Student: The target is a Roadblock/LC7 domain protein from unclassified Methanomassiliicoccales.

Target sequence: MQDVAKLNNVVVKLSKMDSVVNVYASSRAGVFALGAAPKMTDRAMISAITSMMLGAAEQIGREMGDELNHVTLHLNDSCMVILGVGNKHLIGMVLDRSADPDKVAKEAISIIAQA

Starting minibinder: SAAEAEAQRLKREIAVLVFKAAGLHLQVMQVKKRGGGPGERAERKKLYEQILPILLQIRAKAKKVNDDDKFNAASAFIAYVRRQIKELSN

Backbone model:
């Protein structure tokens, strides 16, 4: 399942997880697709920069002979998890400060794989 | 081959440039979070003026390696940065 309906179902499920504040999906070309961007942020800006960051992180993984699992950004009051979804999309998740981003990423990957 | 080696070098260069641009943009966000103190607009403008040439390099290199996704993402962020510079210039 690689269509928009699958992506929307995943975003909805992820948005209901404890400690998850916002969930959005964007294309890897930097176009916002669906969900809720982080509050007080420009959709176009966040979509463009997270798509570029994901691609750069994936390149580092390939150079190490490995495969990227996820990207975590640790901010002062929150954190953000960025995950690839197939060849064309990504999911960005804003978590509250108490969250365990590695645990959240594992659960999100499982939800994506089941959809 | 020499063509494949050049493409891998360009992809590595793109990755480095992306993290440089992201780091500068995080500084923009930190300045914005501090609020509208004196010089805040000038500081954000200066940072965006540093970001723009990096994005132009990313886009040019993405075109050379036929990475359409990166080309389009860089183009979208270039447009955003140019709007910010114009807005901050009065």
């Amino acid at each position: 399942m690689q269509d928009v309906a699958k992506l929307n179902n995943v975003v909805v499920k992820l948005s209901k997880m404890d400690s998850v504040v916002n969930v959005y999906a964007s294309s890897r070309a930097g176009v916002f697709a669906l969900g809720a961007a982080p509050k007080m942020t420009d959709r176009a800006m966040i979509s463009a920069i997270t798509s570029m960051m994901l691609g750069a992180a994936e390149q580092i993984g390939r150079e190490m002979g490995d495969e990227l699992n996820h990207v975590t950004l640790h901010l002062n009051d929150s954190c953000m998890v960025i995950l690839g979804v197939g060849n064309k999309h990504l999911i960005g998740m804003v978590l509250d400060r108490s969250a365990d981003p590695d645990k959240v990423a594992k659960e999100a990957i499982s939800i994506i794989a089941q959809a | 081959s020499a063509a494949e080696a050049e493409a891998q070098r360009l992809k590595r260069e793109i990755a480095v440039l992306v993290f440089k641009a992201a780091g500068l943009h995080l500084q923009v966000m930190q300045v914005k979070k501090r609020g509208g103190g004196p010089g805040e607009r000038a500081e954000r403008k200066k940072l965006y003026e540093q970001i723009l040439p990096i994005l132009l390099q990313i886009r040019a290199k993405a075109k050379k390696v036929n990475d359409d996704d990166k080309f389009n993402a860089a183009s979208a962020f270039i447009a955003y940065v140019r709007r910010q510079i114009k807005e901050l210039s009065n």

Tutor: All structures and outcomes here are computed predictions, and none is an experimental measurement.

Student: What does A15→W do in the binder's first helix?

Tutor: It is predicted to impair binding severely. The binder's A15 rests against the target's A56, whereas the tryptophan mutant has no reliable docked position. The large ring probably cannot fit where the helices approach so closely. The starting design remains our reference.

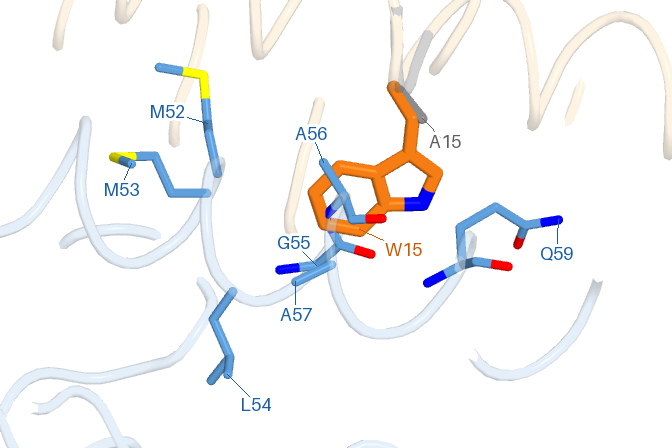
A15→W is overlaid on the earlier pose near target M52, A56 and Q59, with the old side chain gray, the new one orange and target residues blue. These views use one predicted model apiece and draw its polar contacts as dashes; the discussion ignores those that don't recur across predictions.

Student: And A73→T, in the third helix?

Tutor: That is predicted to be very damaging. A73 touches the target's M52 and makes a backbone-to-backbone hydrogen bond with its A29. With threonine, the model finds no convincing complex. A branched side chain may hold the backbones too far apart for that bond.

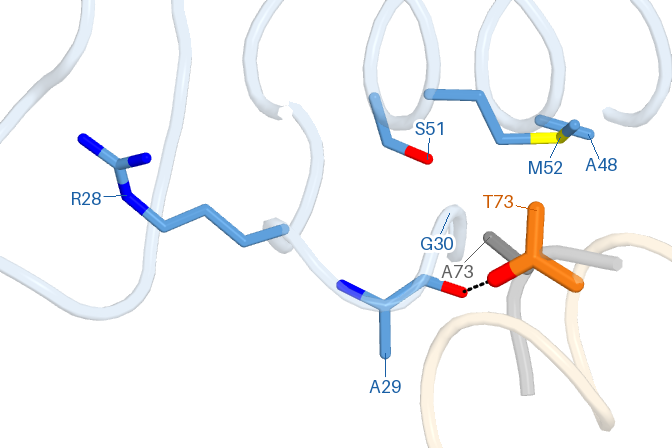
A73→T is shown with target A29, S51 and M52.

Student: What about A15→V together with Y48→L?

Tutor: The modelled interaction gets much stronger, and this mutant becomes the reference. V15 keeps alanine's contact with target A56 and also reaches Q59 and I60. The binder's K11 now meets Q59, while its F19 loses I60. Position 48, in the second helix, has no lasting target contact with either residue. Valine plausibly fills space that alanine leaves empty and tryptophan overfills, but the two swaps come together, so neither can take the credit alone.

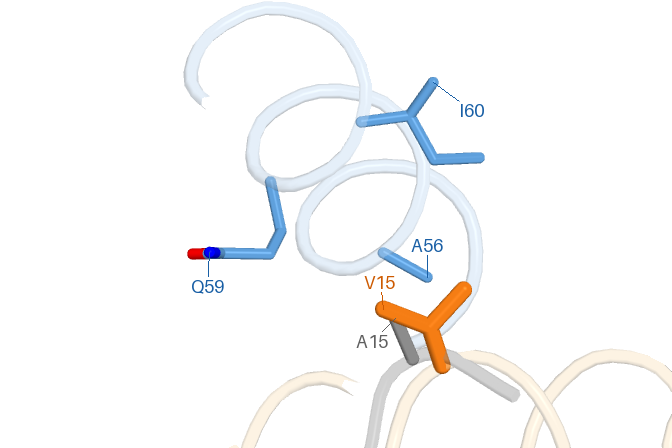
A15→V is shown with target A56, Q59 and I60.

Student: How does Q8→K fare, earlier in the first helix?

Tutor: It is predicted to be harmless, with no real gain, so the reference stands. Q8 only grazes the target's Q59 and E63. Lysine could in principle pair with that glutamate, but it settles on no partner. The binder's F19 picks up target A57, to no evident benefit.

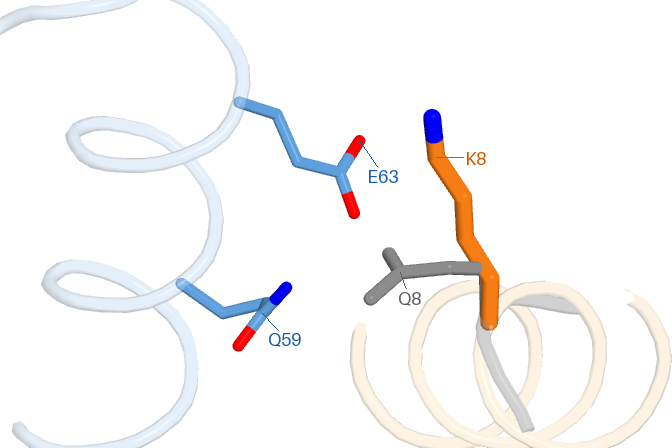
Q8→K is shown with target Q59 and E63.

Student: What happens with F19→T?

Tutor: The mutant is far inferior by the score. In the reference, this first-helix phenylalanine lies against target A56, and with threonine the binder cannot be placed with confidence. I infer that the small, polar replacement covers too little of this nonpolar patch.

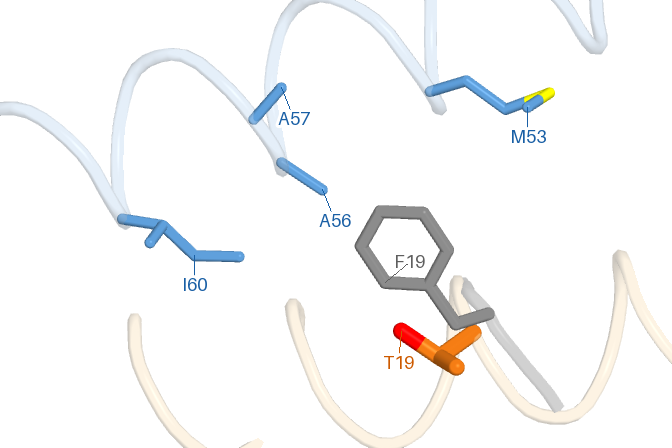
F19→T is shown with target M53, A56, A57 and I60.

Student: What does A76→H do in the third helix?

Tutor: It is predicted to improve binding, so we carry it forward. Alanine hardly reaches the target's A48, while histidine extends to V31 in a target loop. Its ring seems to bridge a gap that a methyl group cannot span.

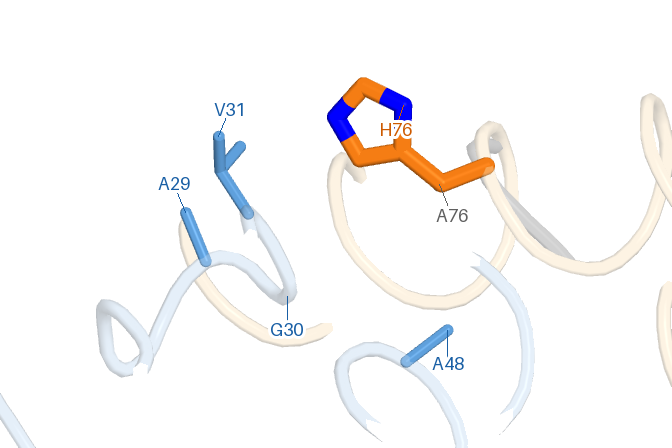
A76→H is shown with target A29, G30, V31 and A48.

Student: Suppose we combine Q8→M and D69→M?

Tutor: The pair is predicted to be highly harmful and is dropped. M8 skims target Q59 and E63 as glutamine does, and M69, in the third helix, lies against target R28 and A29 as aspartate does. Those contacts don't explain the loss. Removing a negative charge beside R28 is a reasonable suspect, though neither swap appears alone.

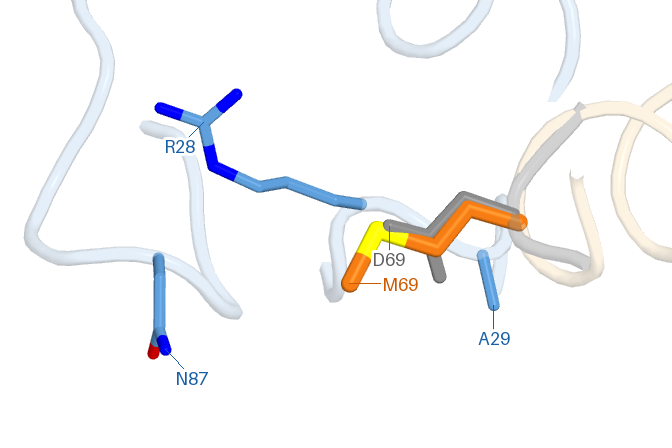
D69→M is shown with target R28, A29 and N87.

Student: And K11→Y with F19→W?

Tutor: The modelled interaction gets weaker, so we keep the reference. Y11 retains lysine's contact with target Q59, but W19 leans on M53 in place of A56. The binder's A22 also loses target I49, and its K70 comes near target R62, another positive charge. The bulkier rings may nudge the binder out of position, though I cannot separate their effects.

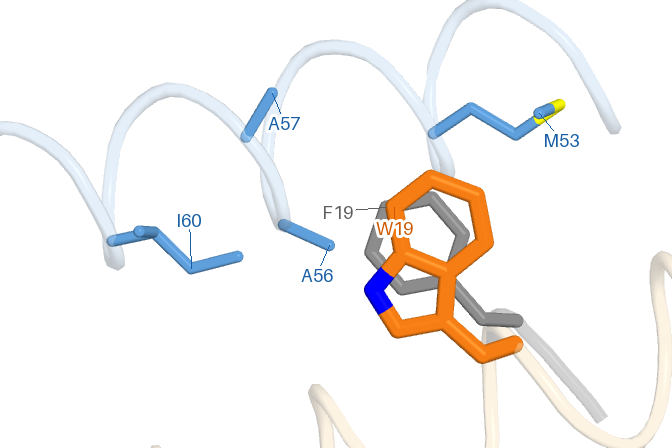
F19→W is shown with target M53, A56, A57 and I60.

Student: What about Q8→R?

Tutor: It is predicted to be tolerated, leaving the reference unchanged. Glutamine's faint touch on target Q59 and E63 disappears, and arginine forms nothing stable in its place. As with lysine, a positive charge near E63 does not guarantee a salt bridge.

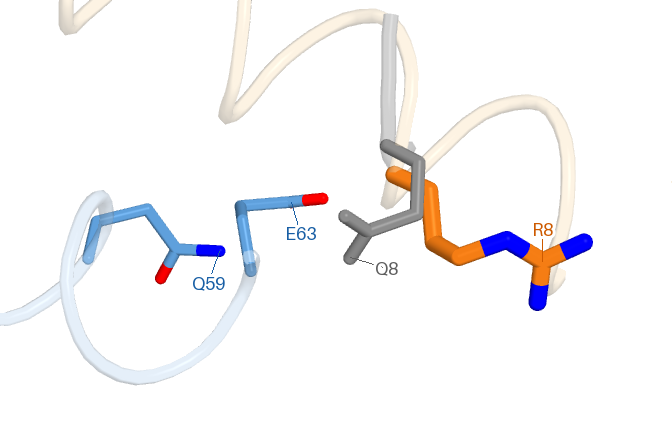
Q8→R is shown with target Q59 and E63.

Student: How does H76→F compare?

Tutor: By the score it is greatly inferior, so histidine stays. Both rings rest on target V31, and the contacts offer no explanation. Histidine's smaller size or polar nitrogens may suit this loop better than a purely hydrophobic ring.

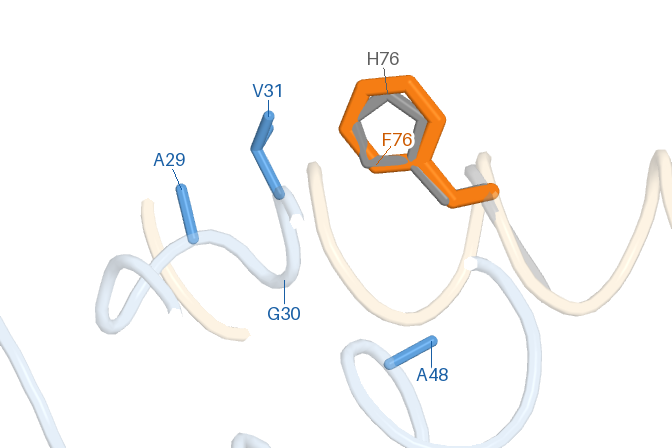
H76→F is shown with target A29, G30, V31 and A48.

Student: What does K70→M do, in the same helix?

Tutor: This swap is predicted to be advantageous and joins the reference. Lysine lies against target G55, and methionine keeps that contact while adding M52. The binder's I58, in the second helix, now reaches M52 too. A flexible, uncharged chain probably suits this nonpolar surface better, since it can pack closely without burying a charge.

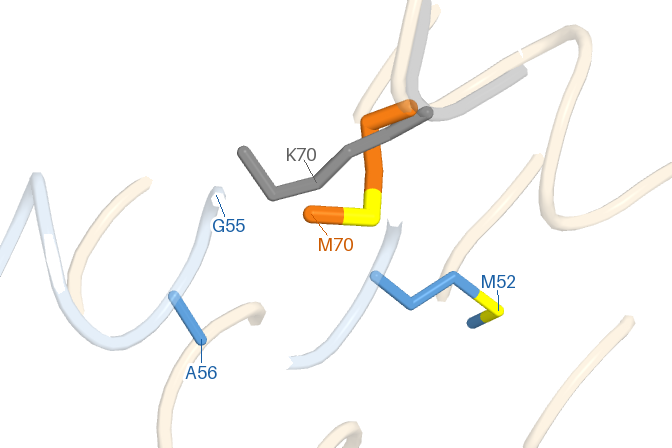
K70→M is shown with target M52, G55 and A56.

Student: And V15→I?

Tutor: Predicted binding is essentially unchanged, and we retain valine. Isoleucine meets the same target residues, A56, Q59 and I60, while the binder's F19 gains M53. The site appears to have room for an extra carbon without rewarding it.

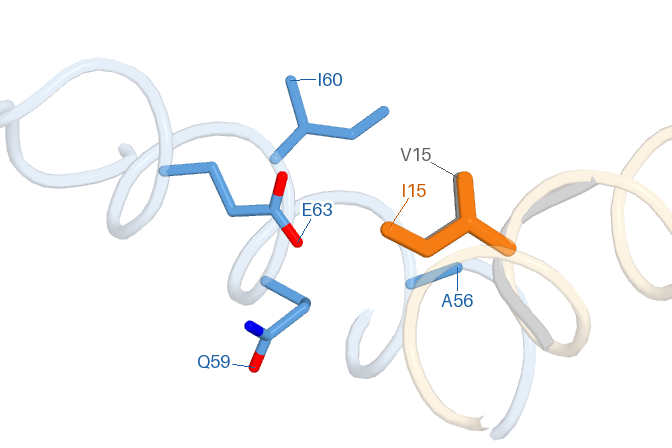
V15→I is shown with target A56, Q59, I60 and E63.

Student: What happens with A73→K and Y80→V, both in the third helix?

Tutor: Together they are predicted to impair binding greatly, and neither is kept. K73 touches target S51 and M52, but the backbone hydrogen bond to A29 is gone. V80 keeps target M45 and trades tyrosine's contact with D42 for A44.

The changes spread further. The binder's H25 gains a hydrogen bond to target T41 and a contact with I46, and F19 gains M53. Meanwhile, binder R12, V15 and D69 stop packing against E63, Q59 and R28, respectively. That suggests the whole binder shifts. Crowding at 73 would fit the threonine result, but the smaller side chain at 80 may also contribute.

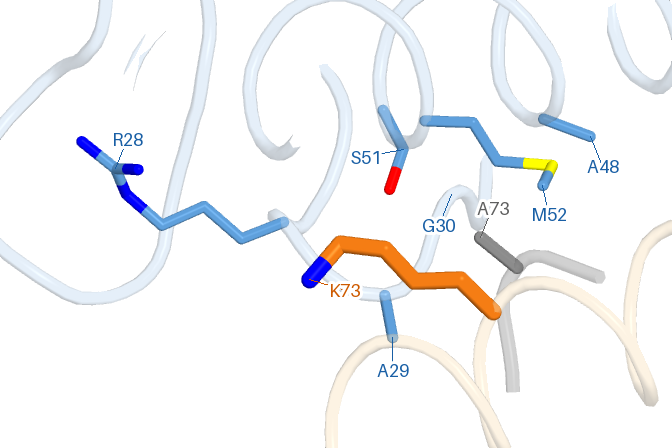
A73→K is shown with target A29, S51 and M52.

Student: What about V18→E in the first helix, with A74→K in the third?

Tutor: They are predicted to be severely damaging, so the reference holds. V18 nestles among target M52, M53 and A56, and A74 just brushes M52. The mutant yields no trustworthy binding arrangement. Both swaps put charges by a hydrophobic patch, where shedding water would be costly, and either or both could be responsible.

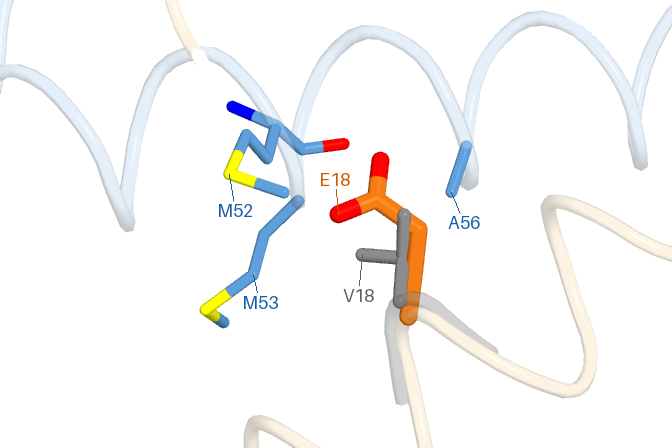
V18→E is overlaid on the earlier pose with target M52, M53 and A56.

Student: How do Q8→N and A22→V fare?

Tutor: This mutant is about level by the score and is not adopted. Asparagine gives up glutamine's marginal contact with target Q59 and E63. V22, in the first helix, sits against target I49 and M53 just as alanine does. The added bulk seems to fit, but it reaches nothing new.

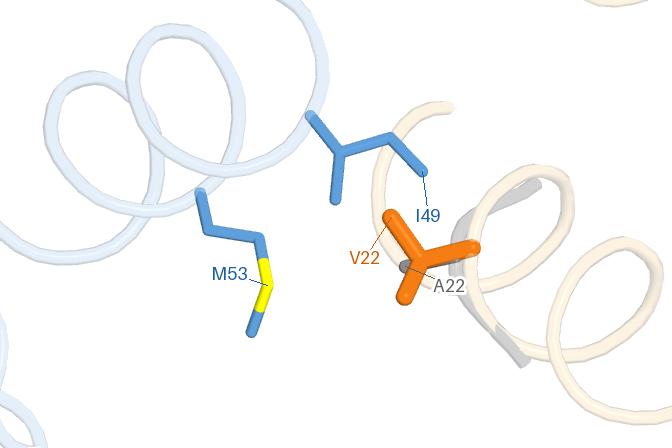
A22→V is shown with target I49 and M53.

Student: And F77→M with R83→L, in the third helix?

Tutor: The modelled interaction stays about as strong, and the reference is unchanged. F77 covers target M45, A48, I49 and M52. Methionine keeps all but M52, which the binder's L55 now touches, perhaps in compensation. R83 scarcely meets target A44, and leucine has no consistent contact there. Position 77 may need hydrophobic bulk more than it needs a ring.

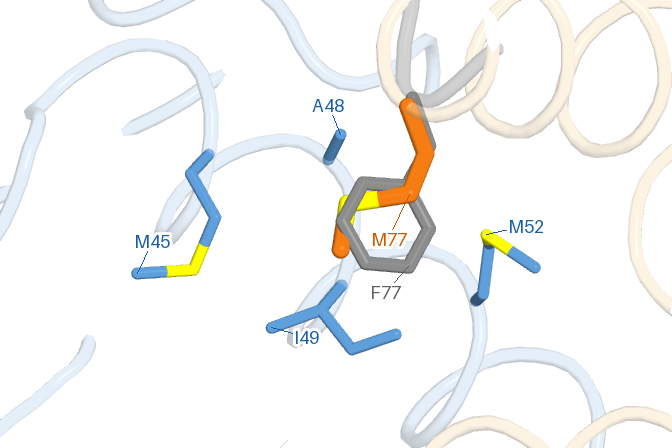
F77→M is shown with target M45, A48, I49 and M52.

Student: What does K33→R do in the first helix?

Tutor: It is predicted to be neutral, so lysine stays. K33 forms a salt bridge with the target's D77, while arginine holds no steady contact despite having the same charge. That bridge probably contributes little.

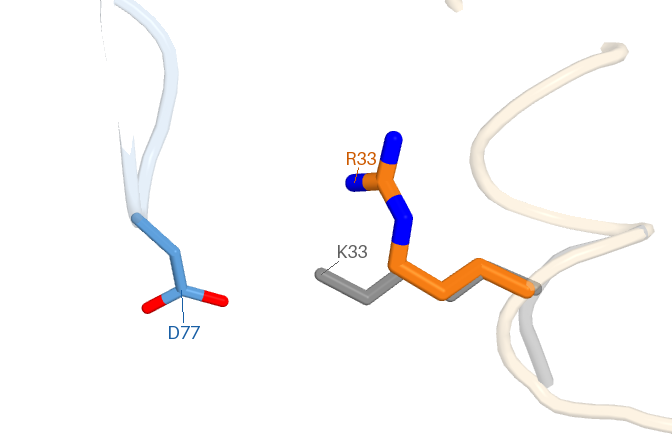
K33→R is shown with target D77.

Student: Which design comes out best overall?

Tutor: It is the reference carrying A15→V, Y48→L, K70→M and A76→H. It is far superior to the start by the score, and its interface is modelled with confidence.

Final sequence: SAAEAEAQRLKREIVVLVFKAAGLHLQVMQVKKRGGGPGERAERKKLLEQILPILLQIRAKAKKVNDDDMFNAASHFIAYVRRQIKELSN

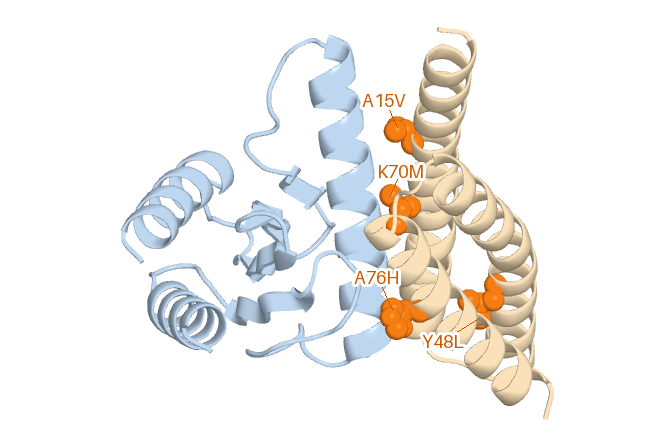
The final complex shows the target in pale blue and the binder in pale orange, with side chains that differ from the start as orange spheres.

Student: So what does this target want from a binder?

Tutor: The predictions favor nonpolar coverage of the target's helical surface from M45 to I60, especially around M52, M53 and A56. The binder's first helix supplies a medium, branched side chain at 15, valine at 18, phenylalanine at 19 and a small residue at 22, with H25 and M29 reaching target M45. The third helix adds methionine at 70, phenylalanine or perhaps methionine at 77, and tyrosine at 80, while I58 supports from the second.

Against the target loop from R28 to V31, the predictions favor alanine at binder position 73, preserving the backbone hydrogen bond, and histidine at 76. Keeping D69 beside target R28 is prudent, though its role is not isolated. R12 pairs with target E63 but is never varied, and positions 8 and 33 appear to offer little gain.

They disfavor tryptophan at 15, threonine at 19, larger residues at 73 and phenylalanine at 76. On the less direct evidence of paired swaps, they also argue against tryptophan at 19 and against charges at 18 and 74, beside the target's hydrophobic patch.